The target is GHA_02128, a protein of the UPF0225 family, or possibly one domain of it. Its binding site combines helix and strand surfaces rich in aromatic and aliphatic side chains with several loops.

Target sequence: MPLSPHAACPCGRTTAQGLPVAYADCCARFVEHFDTAPAPDAEHLMRSRYSAFVTENAPYLLATWHPSQRPATLDFEAGAKWLGLQVKAFQATGAATAEVEFVARFRVGGRAVRLHERSRFVHEDGRWFYVDGDQF

Starting 66-residue minibinder: RYFFAIKDPEVRKRAYKLIRKIKYYKEKGDIKRAKKYLRELKKIFKKYGGMEAWVQYALIEDYLNQ

Modelled complex:
């Protein structure tokens, strides 16, 4: 099921007042407008890719994966529910490279699972791409 | 069927081999050995996996604990 544009963005971004930002005003800007609105930095790309995982948007995930590490296909298994995202740190690592450290949580079989990753990103031809990452 | 987003074919082959062993020993009732192989699979996903791979790992772990 597509995410309602009025729903809180899965990435968990809040306004300055601490209110949830709607999907339409957040990750949808990039996910729904891939050809015309690239994410402006690795942090925005990472959030948009998390939202794409929540909505099972394989085309967006594959298109934003750097070709050097892009899988041939991406399938989604029933039985996992995403619970949230916390971006811990974001930093440039070079002129066209960056890292984002985050925690994502999901539930499987009544058990919460925590993924803590430092993801690497590169900027090529006007776009940020996810490359790979290290899990803590 | 378990699929995960690891591009390196040697690492992916190793992960599939571990998954087959986990399934084999669970079906034989040897949960201790199946859990040994699950720990080896976790090391692969810790080094090479991403969000999709970790969902797959969690599903395999859940299957084993049923």
């Amino acid at each position: 099921m597509p995410l309602s544009p009025h729903a809180a963005c899965p990435c968990g971004r809040t306004t300055a007042q601490g209110l949830p930002v709607a999907y339409a005003d957040c990750c949808a800007r990039f996910v729904e407008h891939f050809d015309t609105a690239p994410a402006p930095d690795a942090e925005h790309l990472m959030r948009s890719r998390y939202s794409a995982f929540v909505t099972e948007n394989a085309p967006y995930l594959l298109a934003t994966w750097h070709p050097s590490q892009r899988p041939a296909t991406l399938d989604f298994e029933a039985g996992a529910k995403w619970l949230g995202l916390q971006v811990k740190a974001f930093q440039a690592t070079g002129a066209a490279t960056a890292e984002v450290e985050f925690v994502a949580r999901f539930r499987v079989g009544g058990r919460a699972v925590r993924l803590h990753e430092r993801s690497r990103f590169v900027h090529e031809d006007g776009r940020w791409f996810y490359v790979d990452g290290d899990q803590f | 069927r378990y699929f995960f987003a690891i591009k390196d074919p040697e690492v992916r082959k190793r992960a599939y081999k571990l998954i087959r062993k986990i399934k084999y020993y669970k079906e034989k009732g040897d949960i201790k050995r199946a859990k040994k192989y699950l720990r080896e699979l976790k090391k692969i996903f810790k080094k090479y996996g991403g969000m999709e791979a970790w969902v797959q790992y969690a599903l395999i772990e859940d299957y084993l604990n049923q």

The binder's third helix initially lies across the site, with M51 among the target's Y50, F53, W82, F102 and L115. Its N-terminal loop meets the target loop around P71. All structures and effects on binding come from computational prediction rather than measurement. Each variant carries mutations in the binder and is compared with the current lead, at first the starting design.

Set against the starting design, E61D in the third helix is predicted to bind less well. The glutamate packs against the target's R111 and forms a salt bridge with it. Aspartate keeps the charge on a shorter arm and may reach less easily, but the variant cannot be placed reliably enough to tell.

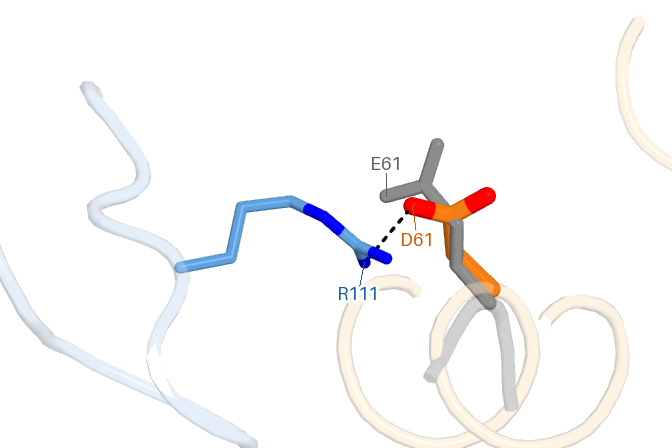
E61D beside the target's R111, with the old side chain gray, the new one orange and target residues blue. Throughout, dashed lines are the polar contacts of just the one model drawn; only those that persist from model to model count as bonds in the text.

Following the loop mutations F3Q, G49N and G50K, the complex is predicted to be less stable. In the current lead, F3 rests on the target's T73, the G49 backbone hydrogen-bonds to its Q135, and G50 lies near its E117 and Y130. Replacing both glycines may strain the turn into the third helix, although no dependable structure emerges and no single mutation can be blamed.

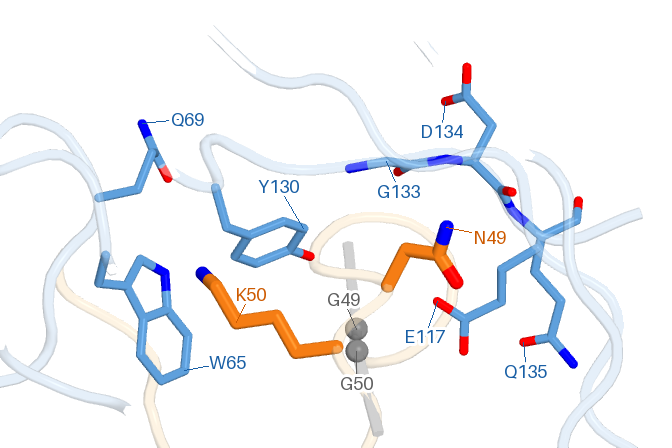
G49N and G50K, with target residues including E117, Y130 and Q135.

The paired substitutions E52Y and V55Y, in the third helix, enhance predicted affinity. Y52 retains the glutamate's packing on the target's F53 and L74 and adds a hydrogen bond to the backbone of D75. Y55 exchanges the valine's contacts with the target's W82 and F106 for F76 and A80, and hydrogen-bonds to the backbone of A78. Tyrosine plausibly suits this loop because it offers both a ring for nonpolar neighbors and a partner for exposed backbone. Although binder residues F3, A5 and W54 lose some packing, the variant becomes the current lead.

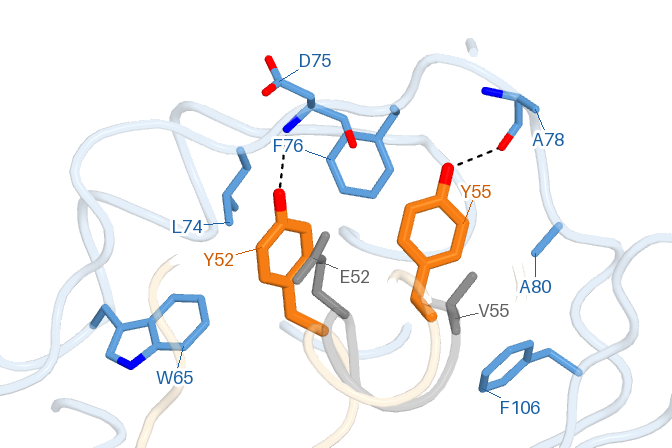
E52Y and V55Y, with the target's L74, D75, F76, A78 and A80.

At one of these new tyrosines, Y52D weakens predicted binding. Aspartate still touches the target's F53 and picks up W65, but gives up L74 and the hydrogen bond to the D75 backbone. A short, charged side chain is probably a poor substitute for a ring on this nonpolar patch.

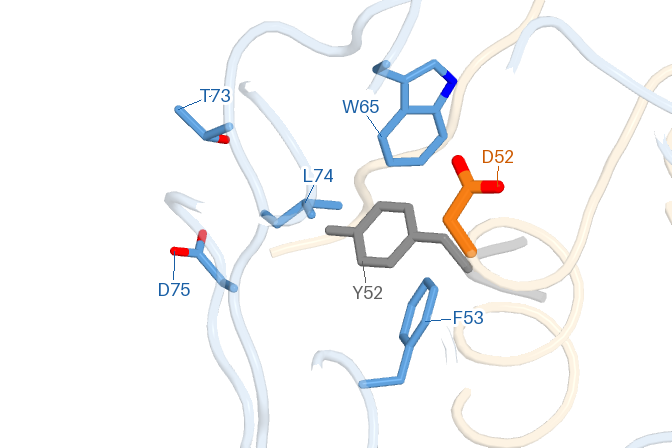
Y52D, with the target's F53, W65, L74 and D75.

Between the loop variant F3W/G50F and the current lead, the predicted advantage goes to the lead. W3 reaches the target's P71, where F3 has no persistent contact, and F50 packs on its Y130, D132 and G133. However, binder M51 loses the target's L115, and binder A58 loses V108. The added bulk may shift the helix, gaining peripheral contacts at the expense of central ones.

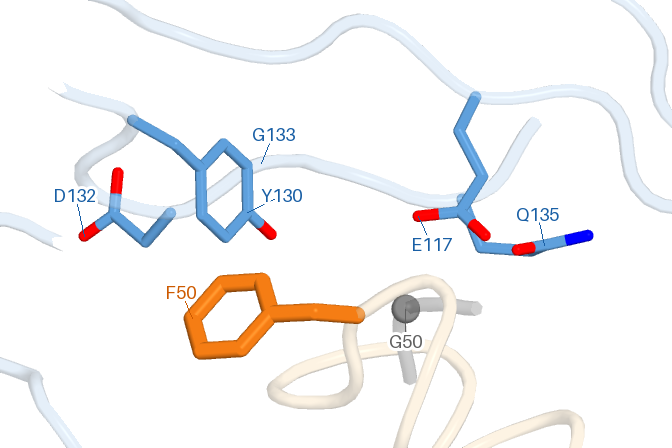
G50F, with the target's Y130, D132 and G133.

With G49H and E61D together, the modelled complex is about equally stable. The histidine packs on the target's Q135 and hydrogen-bonds to it, replacing the glycine's backbone bond. D61 keeps the salt bridge to the target's R111, so aspartate can reach after all, and length alone does not explain its earlier result. Neither mutation is carried forward.

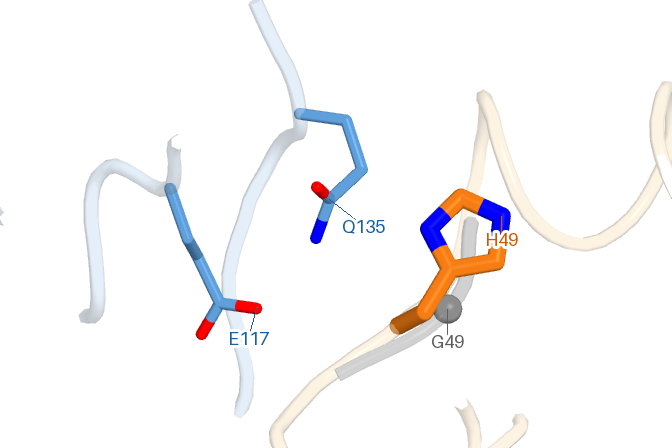
G49H, with the target's E117 and Q135.

The A58I substitution in the third helix reduces predicted affinity. Alanine touches the target's V108, and isoleucine adds F106 and V113, but binder D62, a turn further along, loses V108. A branched side chain may hold the helix away from a surface that a methyl group lets it approach.

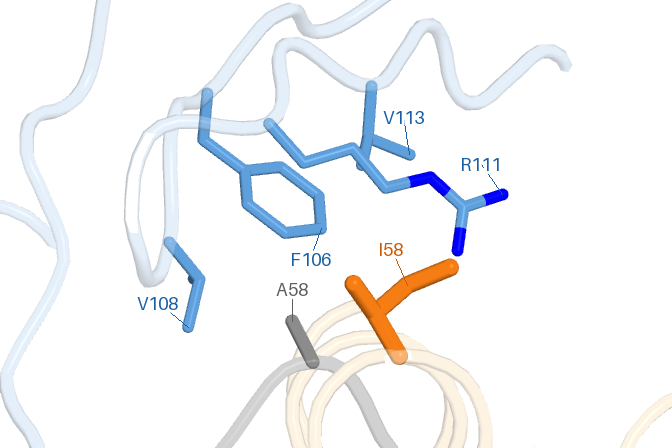
A58I, with the target's F106, V108 and V113.

The combination of I6V in the N-terminal loop with Y52N and E61K greatly weakens predicted binding, leaving no trustworthy arrangement of the complex. I6 has no lasting target contact to lose. Asparagine, however, removes the ring that lies on the target's F53 and L74, and lysine replaces the partner of its R111 with a like charge. Either could contribute.

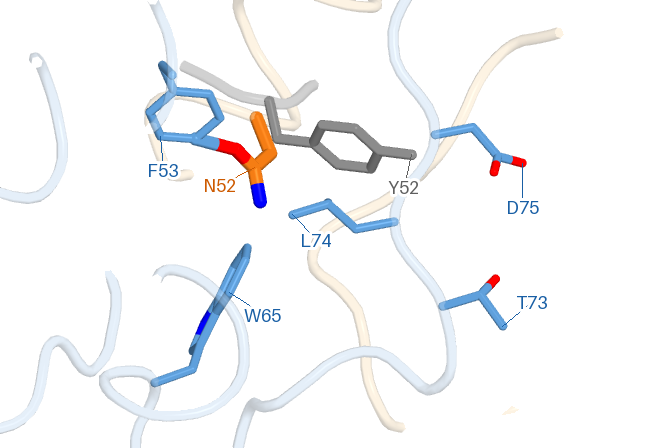
Y52N, with the target's F53, L74 and D75.

Comparing A5L/M51V/E61V with the current lead gives the lead a large predicted advantage. A5 only grazes the target, whereas M51 sits in its aromatic pocket and E61 pairs with its R111. Valine is shorter and more rigid than methionine and could leave the pocket underfilled. This remains conjecture, since the mutations come together and the variant's placement is uncertain.

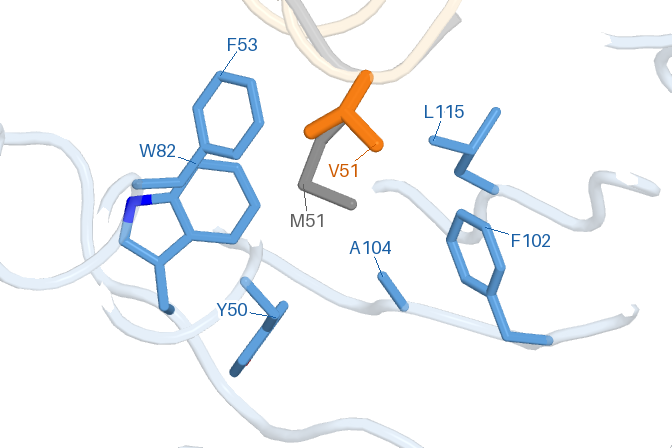
M51V, with the target's Y50, F53, W82, F102 and L115.

After Q56A in the third helix, the complex is expected to be less stable. The glutamine hydrogen-bonds to the backbone of the target's D75, while alanine makes no sustained contact. No other contact changes are apparent, which suggests that this polar link to the loop is useful.

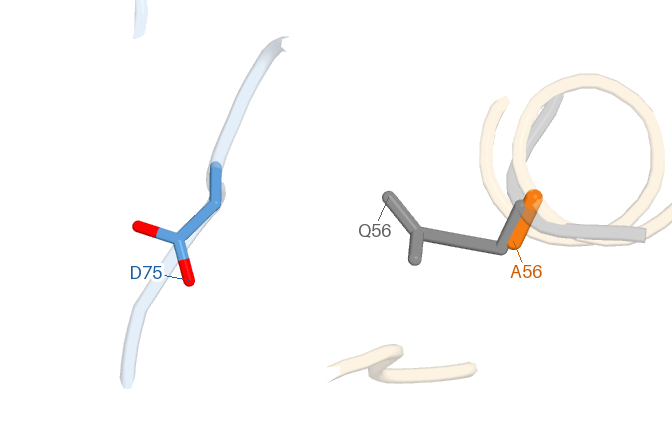
Q56A beside the target's D75.

The F3Y substitution is essentially neutral for predicted affinity. The phenylalanine has no persistent partner, and tyrosine merely brushes the target's P71. The extra hydroxyl apparently finds little to do at this edge of the interface, and the current lead stands.

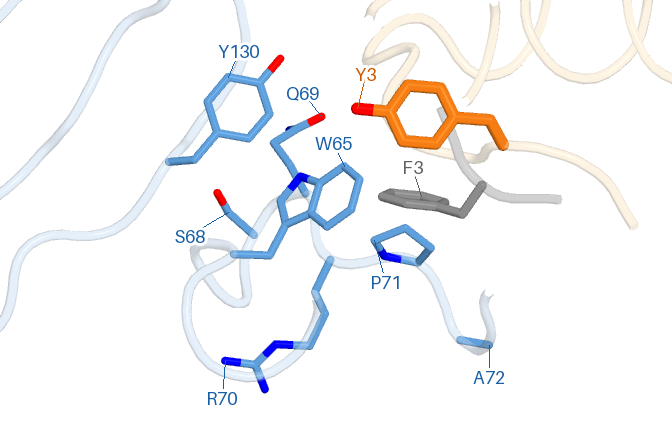
F3Y, with the target loop from S68 to A72.

In the third helix, Y55G sharply weakens predicted binding, and the binder no longer adopts a credible position. Glycine removes the packing on the target's F76 and A80 along with the hydrogen bond to the A78 backbone. It is also a poor helix former, so the cost may involve the binder's fold as well as its contacts.

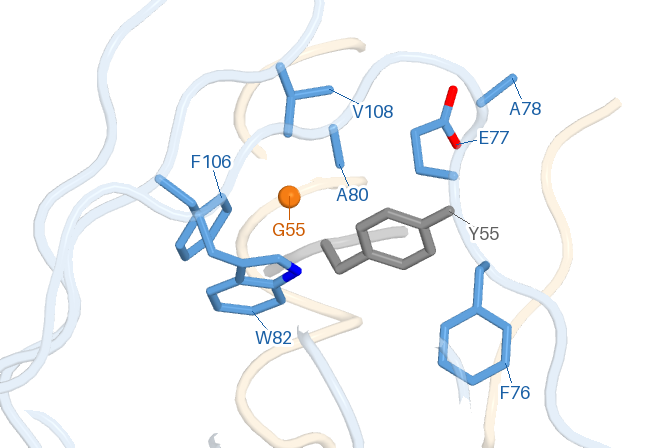
Y55G, with the target's F76, A78 and A80.

Against the current lead, the third-helix variant M51F/Y52S/A58I is at a large predicted disadvantage. It puts a rigid ring where methionine fits the target's aromatic pocket, removes the ring that covers its F53 and L74, and repeats the enlargement beside its V108. Without a reliable structure or a separate test, the effect of phenylalanine itself is unknown.

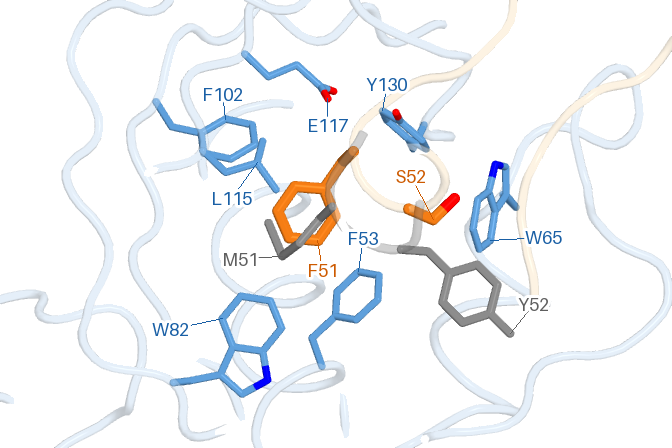
M51F and Y52S, with target residues including F53, W82, F102 and L115.

Following K47Q in the second helix and Y55W, predicted stability is about unchanged. Neither residue at position 47 holds a target contact. Tryptophan lacks the tyrosine's hydrogen bond but spreads over the target's F76, A78, G79, A80 and F106. Broader packing may compensate, suggesting that a large ring matters more here than the hydroxyl. The current lead is retained.

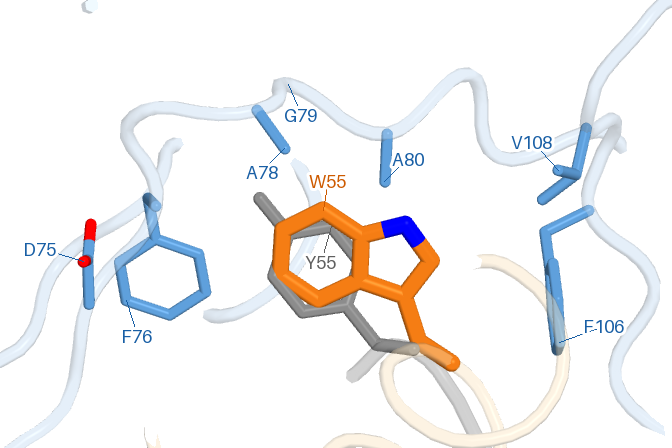
Y55W, with the target's F76, A78, G79, A80 and F106.

The substitutions A5M, Y48I and W54T together greatly enhance predicted affinity. In the N-terminal loop, methionine packs on the target's W65 and P71, where alanine makes only glancing contact. I48, in the second helix, just skims the target's D132 and G133, where tyrosine has no regular partner. T54 keeps the tryptophan's contact with the target's L115, adds F106 and hydrogen-bonds to Q135.

The binder's K7 and G50 also gain hydrogen bonds, to the target's R70 backbone and E117 respectively, while G49 loses its bond to the target's Q135. A smaller residue at 54 may let the helix settle better, but the credit cannot be divided. All three mutations enter the current lead.

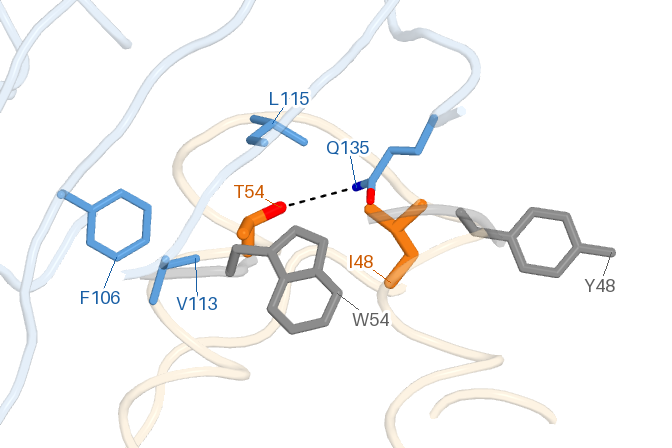
W54T and Y48I, with the target's F106, V113, L115 and Q135.

In the N-terminal loop, F4S strengthens predicted binding. Phenylalanine has no stable contact, whereas serine packs on the target's P71 and A72 and hydrogen-bonds to the A72 backbone. A small polar residue seems to let the two loops meet closely. Binder M5 loses the target's W65, but Q56 regains its bond to the target's D75 backbone and L59 gains its V108. This variant becomes the current lead.

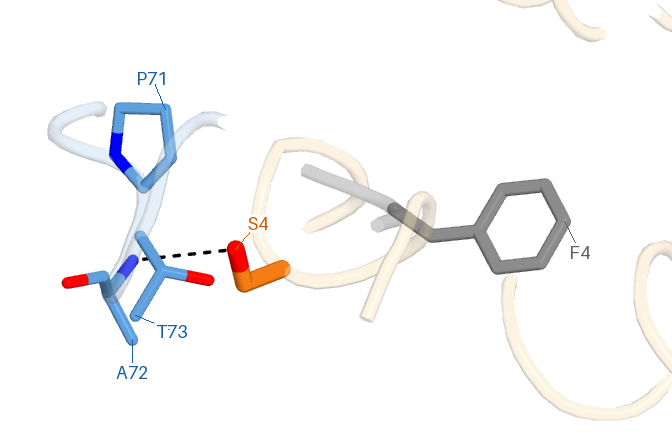
F4S, with the target's P71, A72 and T73.

The contest between K46R/Y52D/Y55E and the current lead strongly favors the lead in predicted binding. R46, in the second helix, trades packing on the target's Q135 for a hydrogen bond to the F136 backbone. Both acidic residues lose the target's F76 and the tyrosines' bonds to its loop backbone. E55 also gives up the target's G79, F106 and V108, although it hydrogen-bonds to W82. The new polar contacts probably cannot repay the lost packing and the cost of partly burying charges.

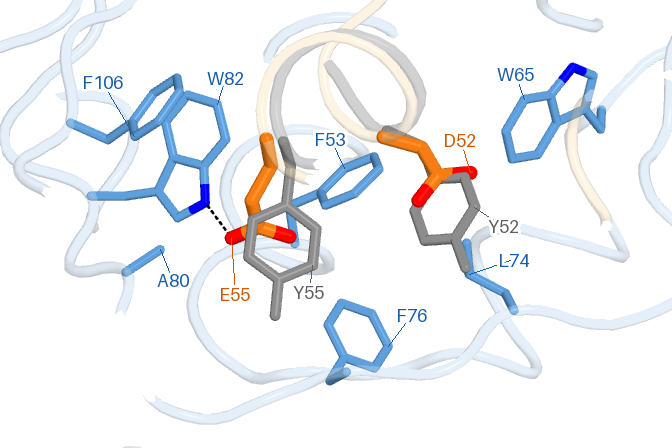
Y52D and Y55E, with the target's F53, L74, F76, W82 and F106.

With K7M and E61F, the predicted complex is less stable. Methionine keeps the lysine's packing on the target's Q69 but loses its hydrogen bond to the R70 backbone. F61 packs on the target's R111, which E61 by now scarcely touches. The missing loop bond is a plausible cause, though the mutations are not tested separately.

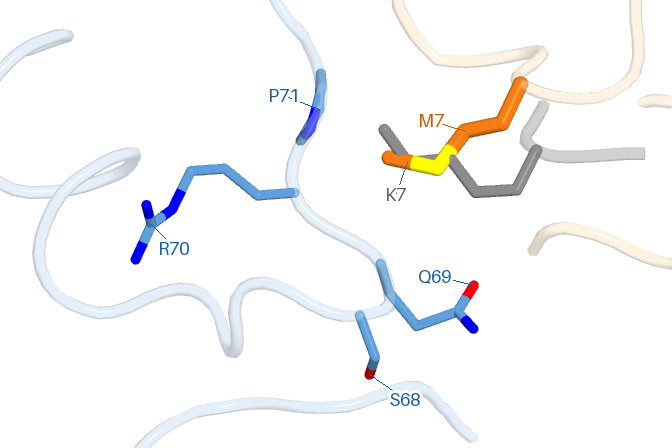
K7M, with the target's Q69 and R70.

The A58I substitution, applied to this later lead, greatly reduces predicted affinity. Isoleucine keeps the target's V108 and reaches R111 and V113, but loses F106. Although binder E61 recovers its salt bridge, T54 loses the target's L115, Y55 its F106, and Q56 its D75 backbone. As before, extra bulk appears to disturb the seating of the helix.

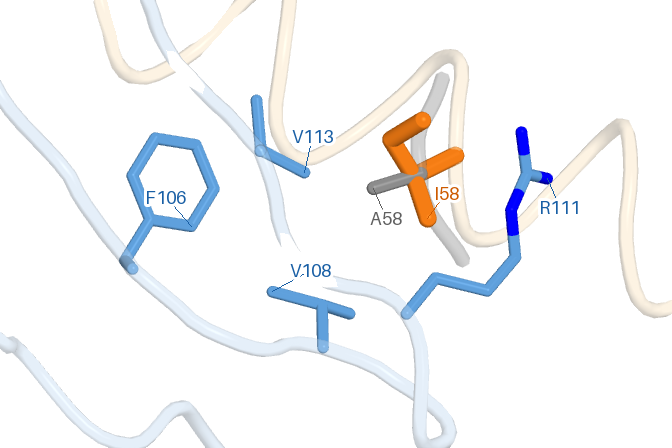
A58I, with the target's F106, V108, R111 and V113.

The best design overall carries F4S, A5M, Y48I, E52Y, W54T and V55Y. Its interface is modelled with confidence, and it is predicted to bind far better than the starting design.

Final sequence: RYFSMIKDPEVRKRAYKLIRKIKYYKEKGDIKRAKKYLRELKKIFKKIGGMYATYQYALIEDYLNQ

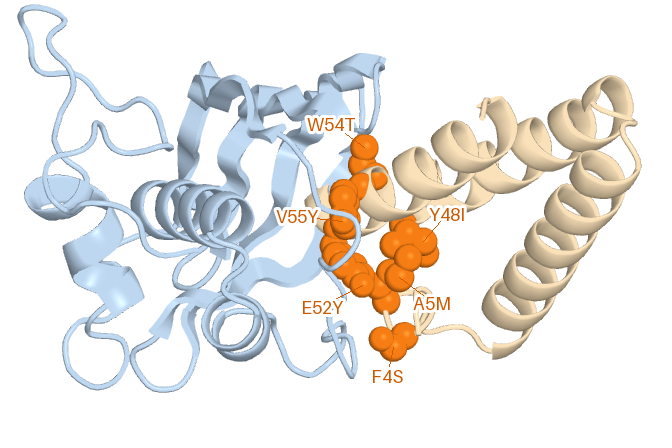
The final complex, with the target pale blue, the binder pale orange and side chains that differ from the start as orange spheres.

For this target, the predictions favor a closely seated helix with large rings at binder positions 52 and 55. Y52 covers the target's F53, L74 and F76, while Y55 spans its F76, G79, A80, F106 and V108, and both hydrogen-bond to its loop backbone. Tryptophan appears tolerable at 55. The binder's Q56 adds a polar link to that loop, and M51 fills the aromatic pocket, although its replacements are tested only in combination. Facing the target's F106, the favored residues are small: alanine at 58 and, as part of a joint change, threonine at 54.

In the binder's N-terminal loop, the predictions favor a small hydrogen-bonding residue at 4, accompanied in the best design by M5 against the target's P71 and K7 bonded to its R70 backbone. They argue against acidic or small residues at 52 and 55 and isoleucine at 58, and less firmly against bulk at 50. Added contacts at one position are expected to help little if they loosen the rest of the helix.